Q: What is the target, and where does the binder sit?

A: It is an XRE family transcriptional regulator from Alphaproteobacteria. The binder, a nanobody, is modelled against a largely helical surface where hydrophobic side chains are bordered by charged ones. Structures and binding effects alike are computed, not measured, and may be mistaken.

Q: The target sequence is: MSRASSIKAAANGRKSRIAPVDFTLFALFLEARRIHRGKSPTRVAKEADVEVDAVFRAARGRDPGLDEFLALCAWIGEEPALFLKKEVRHGQARCL

The starting nanobody, numbered sequentially and not by an antibody scheme, is: ELQLVESGGGLVQAGGSLTVSCAASGDISNITLLGWSRQAPGKERELVAEITSDGITNYADTVKGRFTISRDNAKNTLYLQMNSLKPEDTAMYYCAAVQFVDGRLSAHWGQGTQVTVSG

Predicted complex (target, then binder):
């Protein structure tokens, strides 16, 4: 619930500098976790209860859909907020 | 600490080919995934290609069939062979690595190498 609220707030901040989701970073984390757990994309889809096409889209750095993104965050085991794009902070803007 | 250094960028005519390289050094242990992303001026960074530790590859639709990612484990070097280049491929190309250390994932990026496709 709070994770979904954070992402929705970021997406709904049309007049502010709210960062959208960094799907490149998301793809890297999704694929790294999948490989670490030894799971196929089909198995990820089954475990996250999403269509396998959404897993493939996410793995390619594309938007899988909001519900699918949230489900895949839960599967990865990371807060959705980790994947929001961030403003540069005094030259320390890193994806960590 | 893992370090990534890209090289091999340059200017090439449309239809041409170019190979960029990424040398990995320092703490290269437990790298689960290597990849290339790119960012054109004024645009968002996008994933181009990735390769797993066991050699499975994945490509963006915009480059599939034209680009080939590969790695040389003996040299700790990642390659991106780019064929049939288009002006739309003009971007800074970044090497990326994901390590798995102590139950945590961390992403690392290189400094980038510029590829410019004219024509």
């Amino acid at each position: 619930m709070s994770r979904a609220s954070s992402i929705k707030a970021a997406a709904n901040g049309r007049k502010s500098r709210i960062a959208p989701v960094d799907f490149t970073l998301f793809a890297l984390f999704l694929e790294a976790r999948r490989i670490h757990r030894g799971k196929s994309p089909t198995r990820v889809a089954k475990e996250a209860d999403v269509e396998v096409d959404a897993v493939f889209r996410a793995a390619r750095g594309r938007d899988p859909g909001l519900d699918e993104f949230l489900a895949l965050c839960a599967w990865i085991g990371e807060e959705p907020a980790l994947f929001l794009k961030k403003e540069v902070r005094h030259g320390q803007a890193r994806c960590l | 600490e893992l370090q990534l250094v890209e090289s091999g960028g340059g200017l090439v005519q449309a239809g041409g080919s170019l190979t960029v390289s990424c040398a990995a050094s320092g703490d290269i242990s437990n790298i689960t995934l290597l990849g290339w992303s790119r960012q054109a001026p004024g645009k968002e960074r996008e994933l181009v290609a990735e390769i797993t530790s066991d050699g499975i590859t994945n490509y963006a639709d915009t480059v599939k069939g034209r680009f080939t990612i590969s790695r040389d484990n003996a040299k700790n070097t990642l390659y991106l062979q780019m064929n049939s280049l288009k002006p739309e491929d003009t971007a800074m190309y970044y090497c990326a690595a994901v390590q798995f250390v102590d139950g945590r994932l961390s992403a690392h990026w290189g400094q980038g190498t510029q590829v410019t496709v004219s024509g």

The first round is F100E+L105R. In the binder's CDR3, Phe100 touches target His36, and Leu105 touches target Phe29, Ala32 and Arg33. What does the pair do to the strength of the complex?

A: It is predicted to weaken it greatly. No reliable binding pose emerges, so there are no new contacts to read. Exchanging two hydrophobic side chains for charges probably removes useful packing. The start remains the running best.

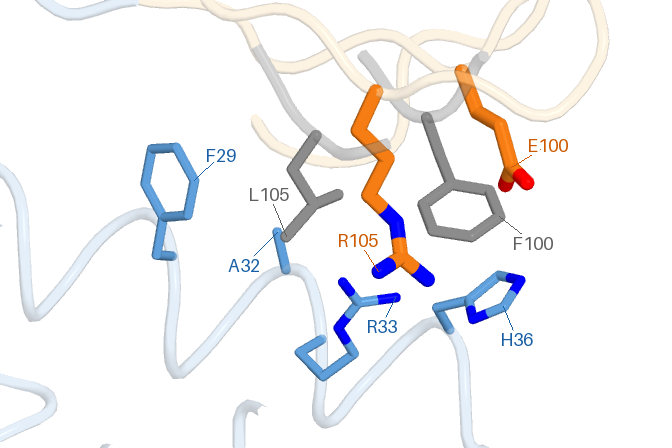
F100E+L105R is overlaid on the earlier pose near target Phe29, Ala32, Arg33 and His36, with old side chains gray, new ones orange and target residues blue. In every panel, a dashed line is a polar contact in that particular model; the text counts only contacts that most of the models share.

Q: Binder Thr32, in CDR1, rests against target Ala32. Is T32I likely to hurt the interaction?

A: No, it is predicted to help a great deal, and it carries forward. Isoleucine meets target Ala32 and Ile35. A compact, fully nonpolar side chain probably suits these neighbours better than one bearing a hydroxyl.

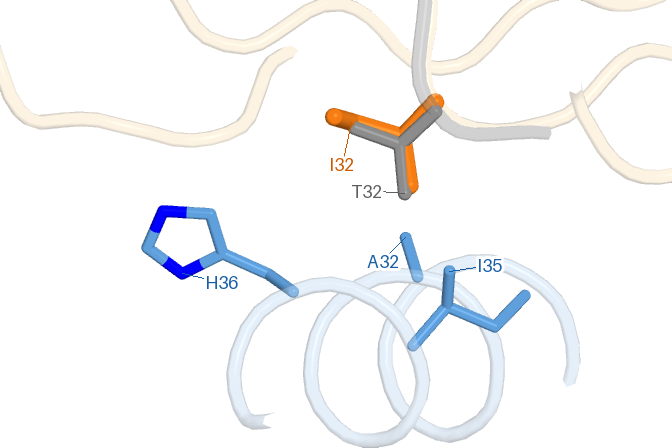
T32I is shown beside target Ala32, Ile35 and His36.

Q: Val98 in CDR3 contacts target Leu28 and Ala32. Does V98K retain, exceed or fall short of the running best's binding?

A: It falls far short in the prediction and is dropped. The variant has no dependable pose, plausibly because lysine brings a charge into a hydrophobic patch.

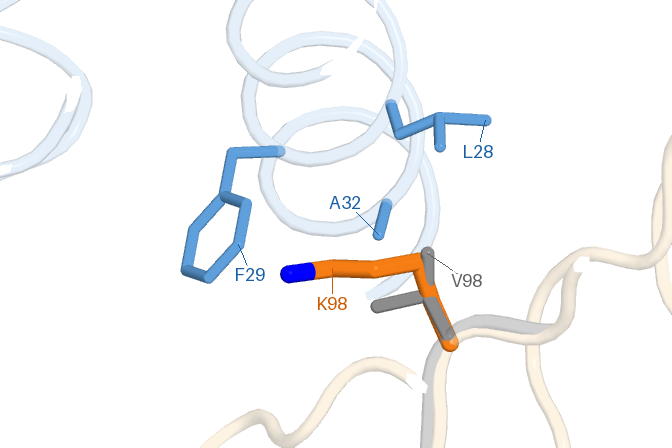
V98K is overlaid on the earlier pose near target Leu28, Phe29 and Ala32.

Q: Thr52 in CDR2 touches target Ile35, while Asp102 in CDR3 has no lasting contact. Is complex formation favoured or disfavoured by T52S+D102R?

A: Favoured, by prediction, and both are kept. Serine still touches target Ile35 and arginine finds no steady partner, so the contacts leave the gain unexplained.

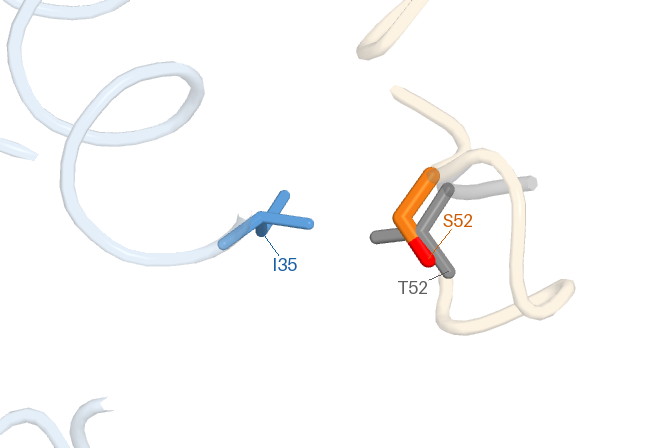
T52S is shown beside target Ile35.

Q: Asn58 in CDR2 grazes target Ala59 and Arg60, and Val101 in CDR3 has no steady partner. What does N58T+V101L do to binding strength?

A: It strengthens the modelled complex, and both join the running best. Neither new residue holds a contact, although binder Trp109 now meets target Thr24. The benefit may be indirect.

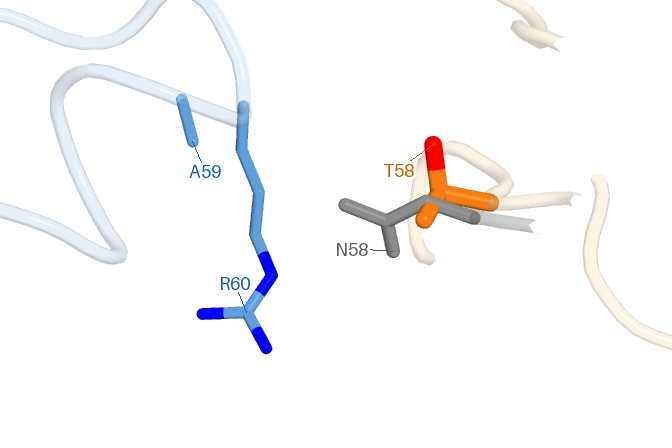
N58T is shown near target Ala59 and Arg60.

Q: Binder Leu34 makes no stable contact, and Ser106 only brushes target Phe29. Is L34E+S106V likely to harm binding?

A: No, predicted binding stays about the same, and neither is kept. Neither new side chain engages the target, which may explain the tolerance.

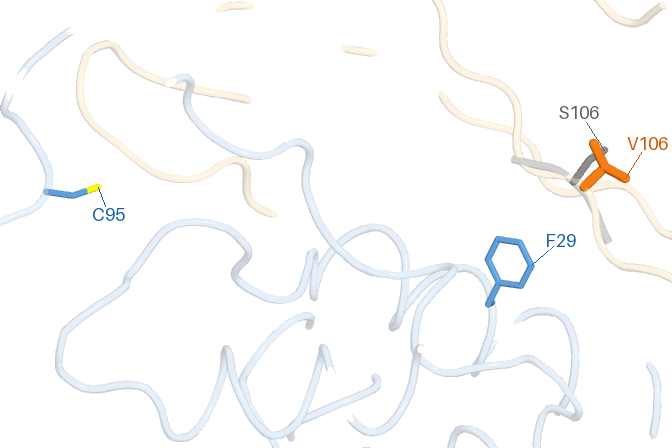
S106V is shown near target Phe29 and Cys95.

Q: Binder Ile32 contacts target Ala32 and Ile35, while binder Leu105 lies against target Phe29, Ala32 and Arg33. How does I32T+L105F compare with the running best?

A: Its predicted binding falls short. Both positions keep their partners, phenylalanine adds target His36, and binder Arg104 gains a salt bridge to target Glu78, while binder Arg45 loses its packing against target Thr24. Added contacts need not mean a better fit, and this round cannot apportion the blame.

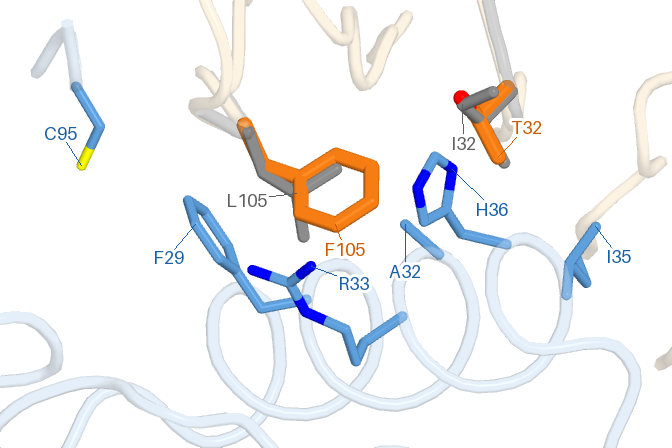
I32T+L105F is shown with target Phe29, Ala32, Arg33, Ile35 and His36.

Q: S53L+L105F changes that same leucine along with CDR2's Ser53, which skims target Ile35. Is complex formation favoured or disfavoured?

A: Disfavoured, in the prediction. Binder Leu53 has no steady contact, and phenylalanine again adds target His36. The ring may fit less well than leucine, though it is not tested alone.

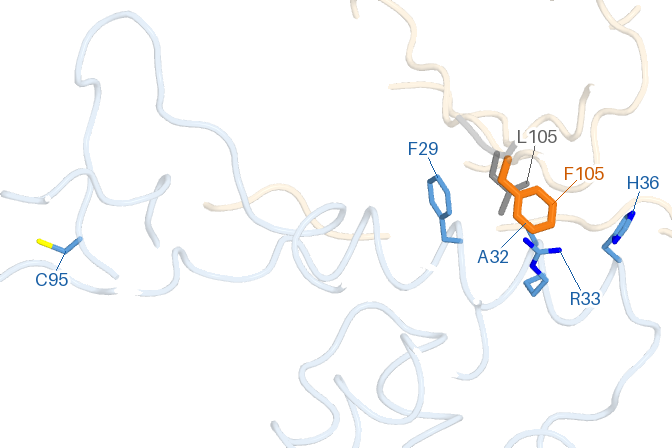
L105F is shown with target Phe29, Ala32, Arg33 and His36.

Q: Leu33 in CDR1 sits against target Leu28 and Glu31, and Ala96 in CDR3 just reaches that Leu28. What does L33K+A96V do to the complex?

A: It is predicted to weaken it. Valine settles against target Leu28, but lysine leaves it, lying along target Glu31, Ala32 and Ile35. Binder Leu47 also loses target Arg60. Giving up the leucine pairing may cost more than a nearby opposite charge repays.

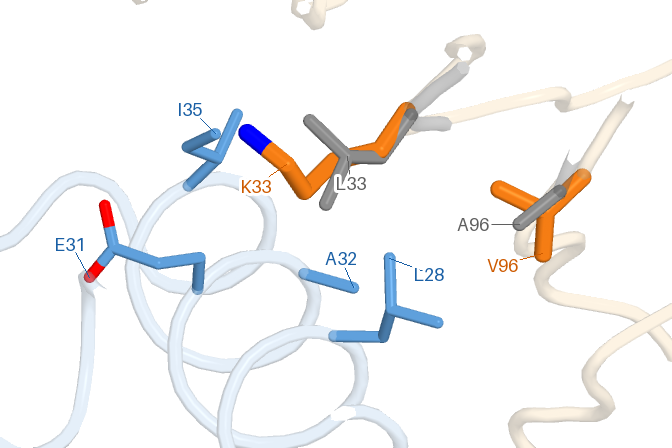
L33K+A96V is shown with target Leu28, Glu31, Ala32 and Ile35.

Q: L33W+H108Q replaces the same binder leucine, plus CDR3's His108, which has no steady contact. Is it likely to hurt?

A: Yes, predicted binding suffers badly. Tryptophan keeps target Leu28 and Glu31 and adds Ala32, but binder Leu47 again loses target Arg60. The bulky ring may shift how the nanobody sits.

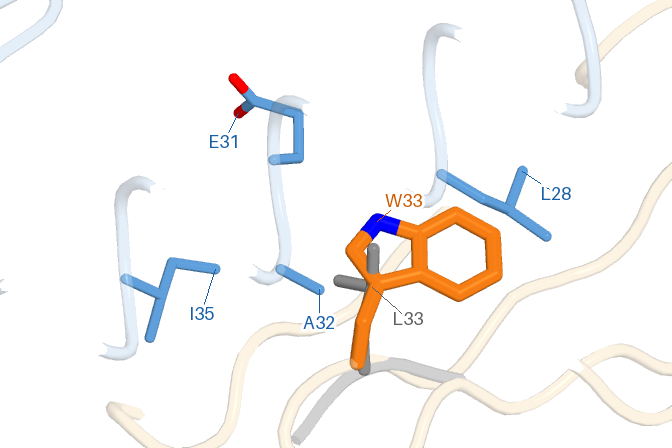
L33W is shown with target Leu28, Glu31, Ala32 and Ile35.

Q: Binder Leu105 touches target Phe29, Ala32 and Arg33, and binder Ala107 grazes target Leu25 and Phe29. Does L105I+A107I match, exceed or trail the running best?

A: It trails far behind in predicted binding. Binder Ile107 meets target Leu28 and Phe29, but Ile105 loses target Ala32, and binder Ile32 loses target Ile35. Branching near the backbone or extra bulk may prop the surfaces apart.

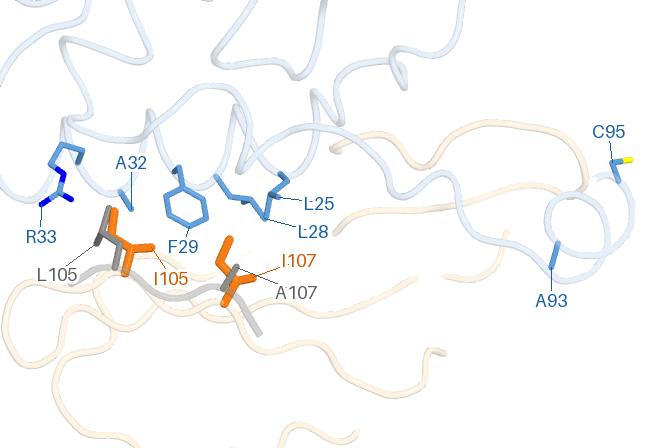
L105I+A107I is shown with target Leu25, Leu28, Phe29, Ala32 and Arg33.

Q: Does A107K, at that same alanine beside target Leu25 and Phe29, favour or disfavour complex formation?

A: It is predicted to disfavour it strongly, with no convincing pose. Together with the previous round, this suggests that the position has room only for something small.

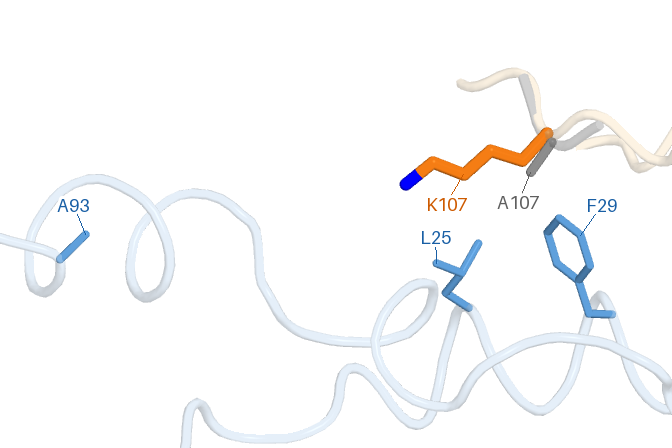
A107K is overlaid on the earlier pose near target Leu25, Phe29 and Ala93.

Q: What does S106V alone do to binding strength, given the binder serine's faint contact with target Phe29?

A: Nothing notable is predicted, so serine stays. Valine has no lasting contact, although binder Ala107 now rests on target Phe29. The side chain at 106 seems to contribute little.

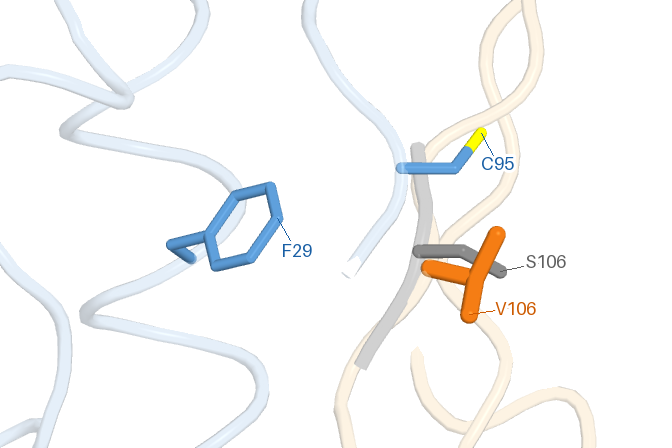
S106V is shown beside target Phe29 and Cys95.

Q: Ile56 in CDR2 has no steady partner, while binder Leu105 has target Phe29, Ala32 and Arg33. Is I56T+L105Y likely to hurt the interaction?

A: Yes, it is expected to. Threonine remains unengaged, while tyrosine keeps those partners, reaches target His36, and hydrogen-bonds to Arg33 and His36. Those bonds may not repay the cost of fitting a ring and stripping water from its hydroxyl.

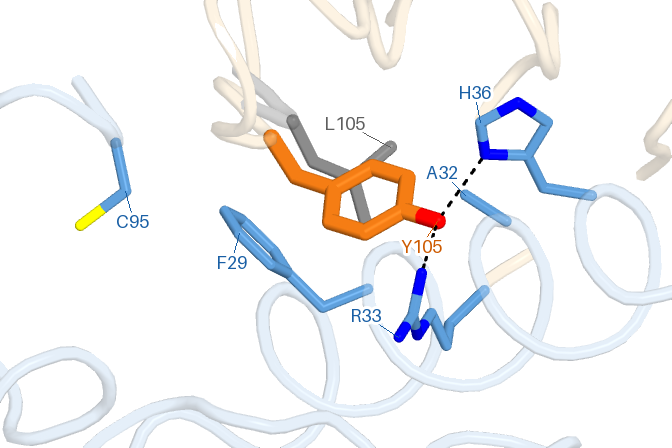
L105Y is shown with target Phe29, Ala32, Arg33 and His36.

Q: Binder Ile32 lies against target Ala32 and Ile35. Does I32F retain, exceed or fall short of the running best's binding?

A: It falls far short, as modelled. Phenylalanine keeps both partners and adds target His36, while binder Arg45 stops packing against target Thr24. Shape appears to matter here as well as hydrophobicity.

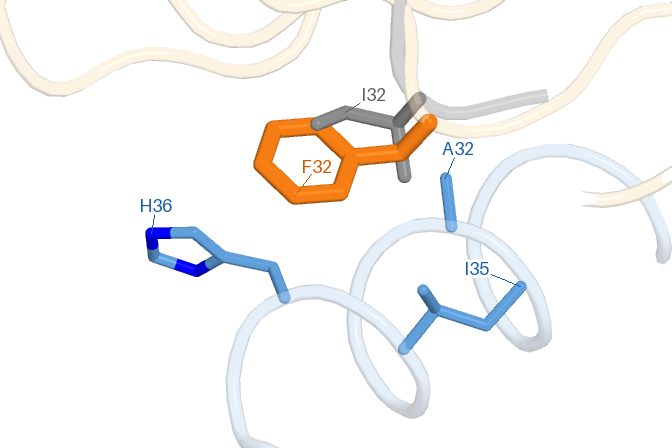
I32F is shown beside target Ala32, Ile35 and His36.

Q: Is complex formation favoured or disfavoured by H108Q alone, where the binder histidine has no stable contact?

A: Neither, in the prediction, and histidine stays. Glutamine is equally unengaged. This points to tryptophan as the likely cause of the large loss with L33W+H108Q.

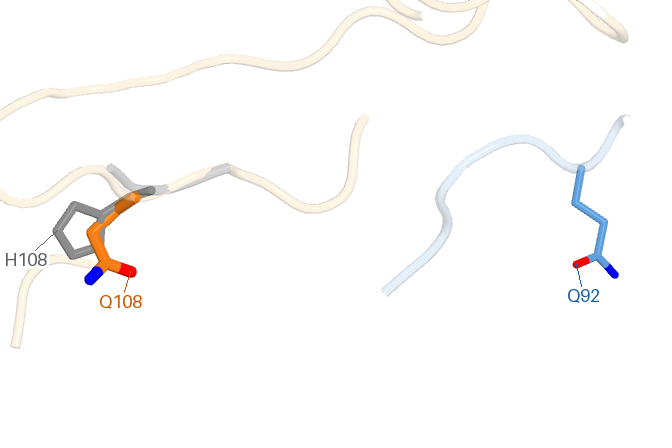
H108Q is shown near target Gln92.

Q: I32T alone removes the binder isoleucine facing target Ala32 and Ile35. What does it do to the strength of the complex?

A: It weakens the modelled complex, so isoleucine stays. Threonine touches both residues here, which suggests that isoleucine's advantage lies in the quality of its nonpolar packing more than in simply reaching target Ile35.

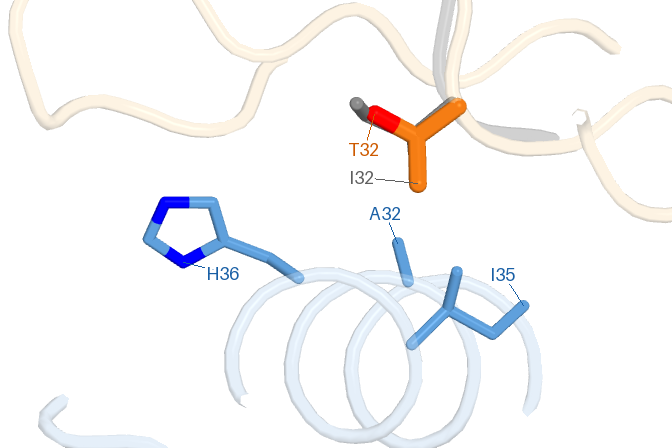
I32T is shown beside target Ala32, Ile35 and His36.

Q: Binder Phe100 leans on target His36, and binder Arg104 has no steady partner. Is F100N+R104S likely to hurt binding?

A: Yes, a loss is predicted. Asparagine touches and hydrogen-bonds to target His36, serine brushes target Cys95 and Leu96, and binder Trp109 trades target Thr24 for Leu25. A hydrogen bond may be a poor exchange for aromatic packing, though losing the arginine could also matter.

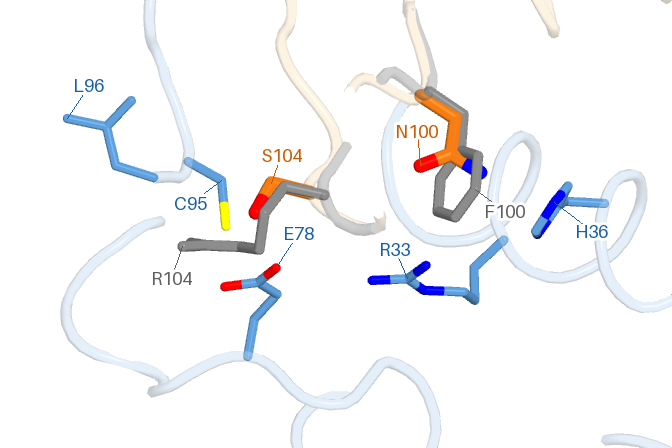
F100N+R104S is shown with target Arg33, His36, Glu78, Cys95 and Leu96.

Q: Binder Leu34 lacks a stable contact, and Ser106 skims target Phe29. Does L34M+S106V retain, exceed or fall short of the running best's binding?

A: It is predicted to retain it, and is not adopted. Neither new residue holds a contact, which may be why, although binder Arg45 and Trp109 lose their packing against target Thr24.

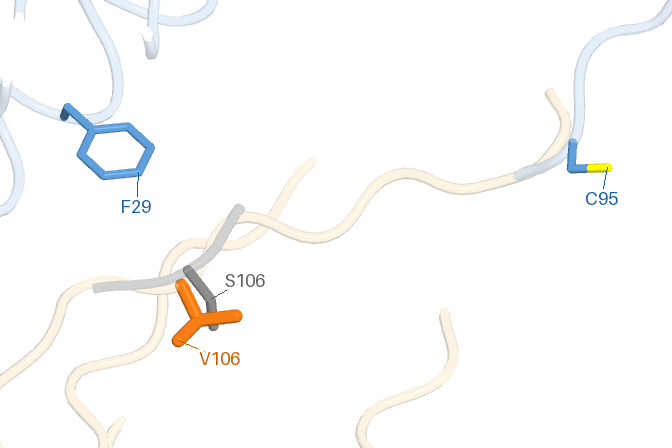
S106V is shown with target Phe29 and Cys95.

Q: Which design is best overall?

A: The one carrying T32I+T52S+N58T+V101L+D102R, which has a confidently modelled interface and is predicted to bind far better than the start. Its sequence is: ELQLVESGGGLVQAGGSLTVSCAASGDISNIILLGWSRQAPGKERELVAEISSDGITTYADTVKGRFTISRDNAKNTLYLQMNSLKPEDTAMYYCAAVQFLRGRLSAHWGQGTQVTVSG

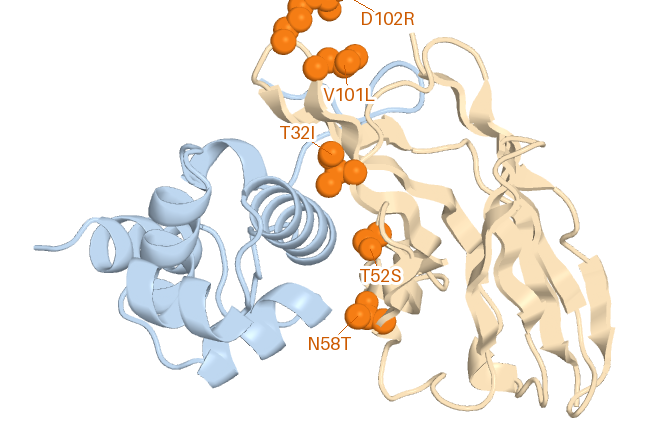
The whole final complex has the target in pale blue, the binder in pale orange, and side chains that differ from the start as orange spheres.

Q: What does this target want from a binder?

A: The predictions favour closely fitted hydrophobic side chains along the target helix from Leu28 to His36. On the binder, that means aliphatic Ile32, Leu33, Val98 and Leu105, aromatic Phe100 against target His36, and a small residue at 107. The framework completes the interface: Trp109 covers target Thr24 and Leu28, Leu47 meets target Arg60, and Glu44 and Arg45 form salt bridges with target Lys85 and Asp22, respectively. The pairs T52S+D102R and N58T+V101L are also favoured, for unclear reasons, while binder positions 34, 106 and 108 tolerate the substitutions tried.

The predictions disfavour charges in the hydrophobic centre, bulk at binder position 107, and aromatic rings at 32, 33 and probably 105, although much of that evidence comes from paired substitutions. They favour a side chain that fits over one that merely touches more of the target.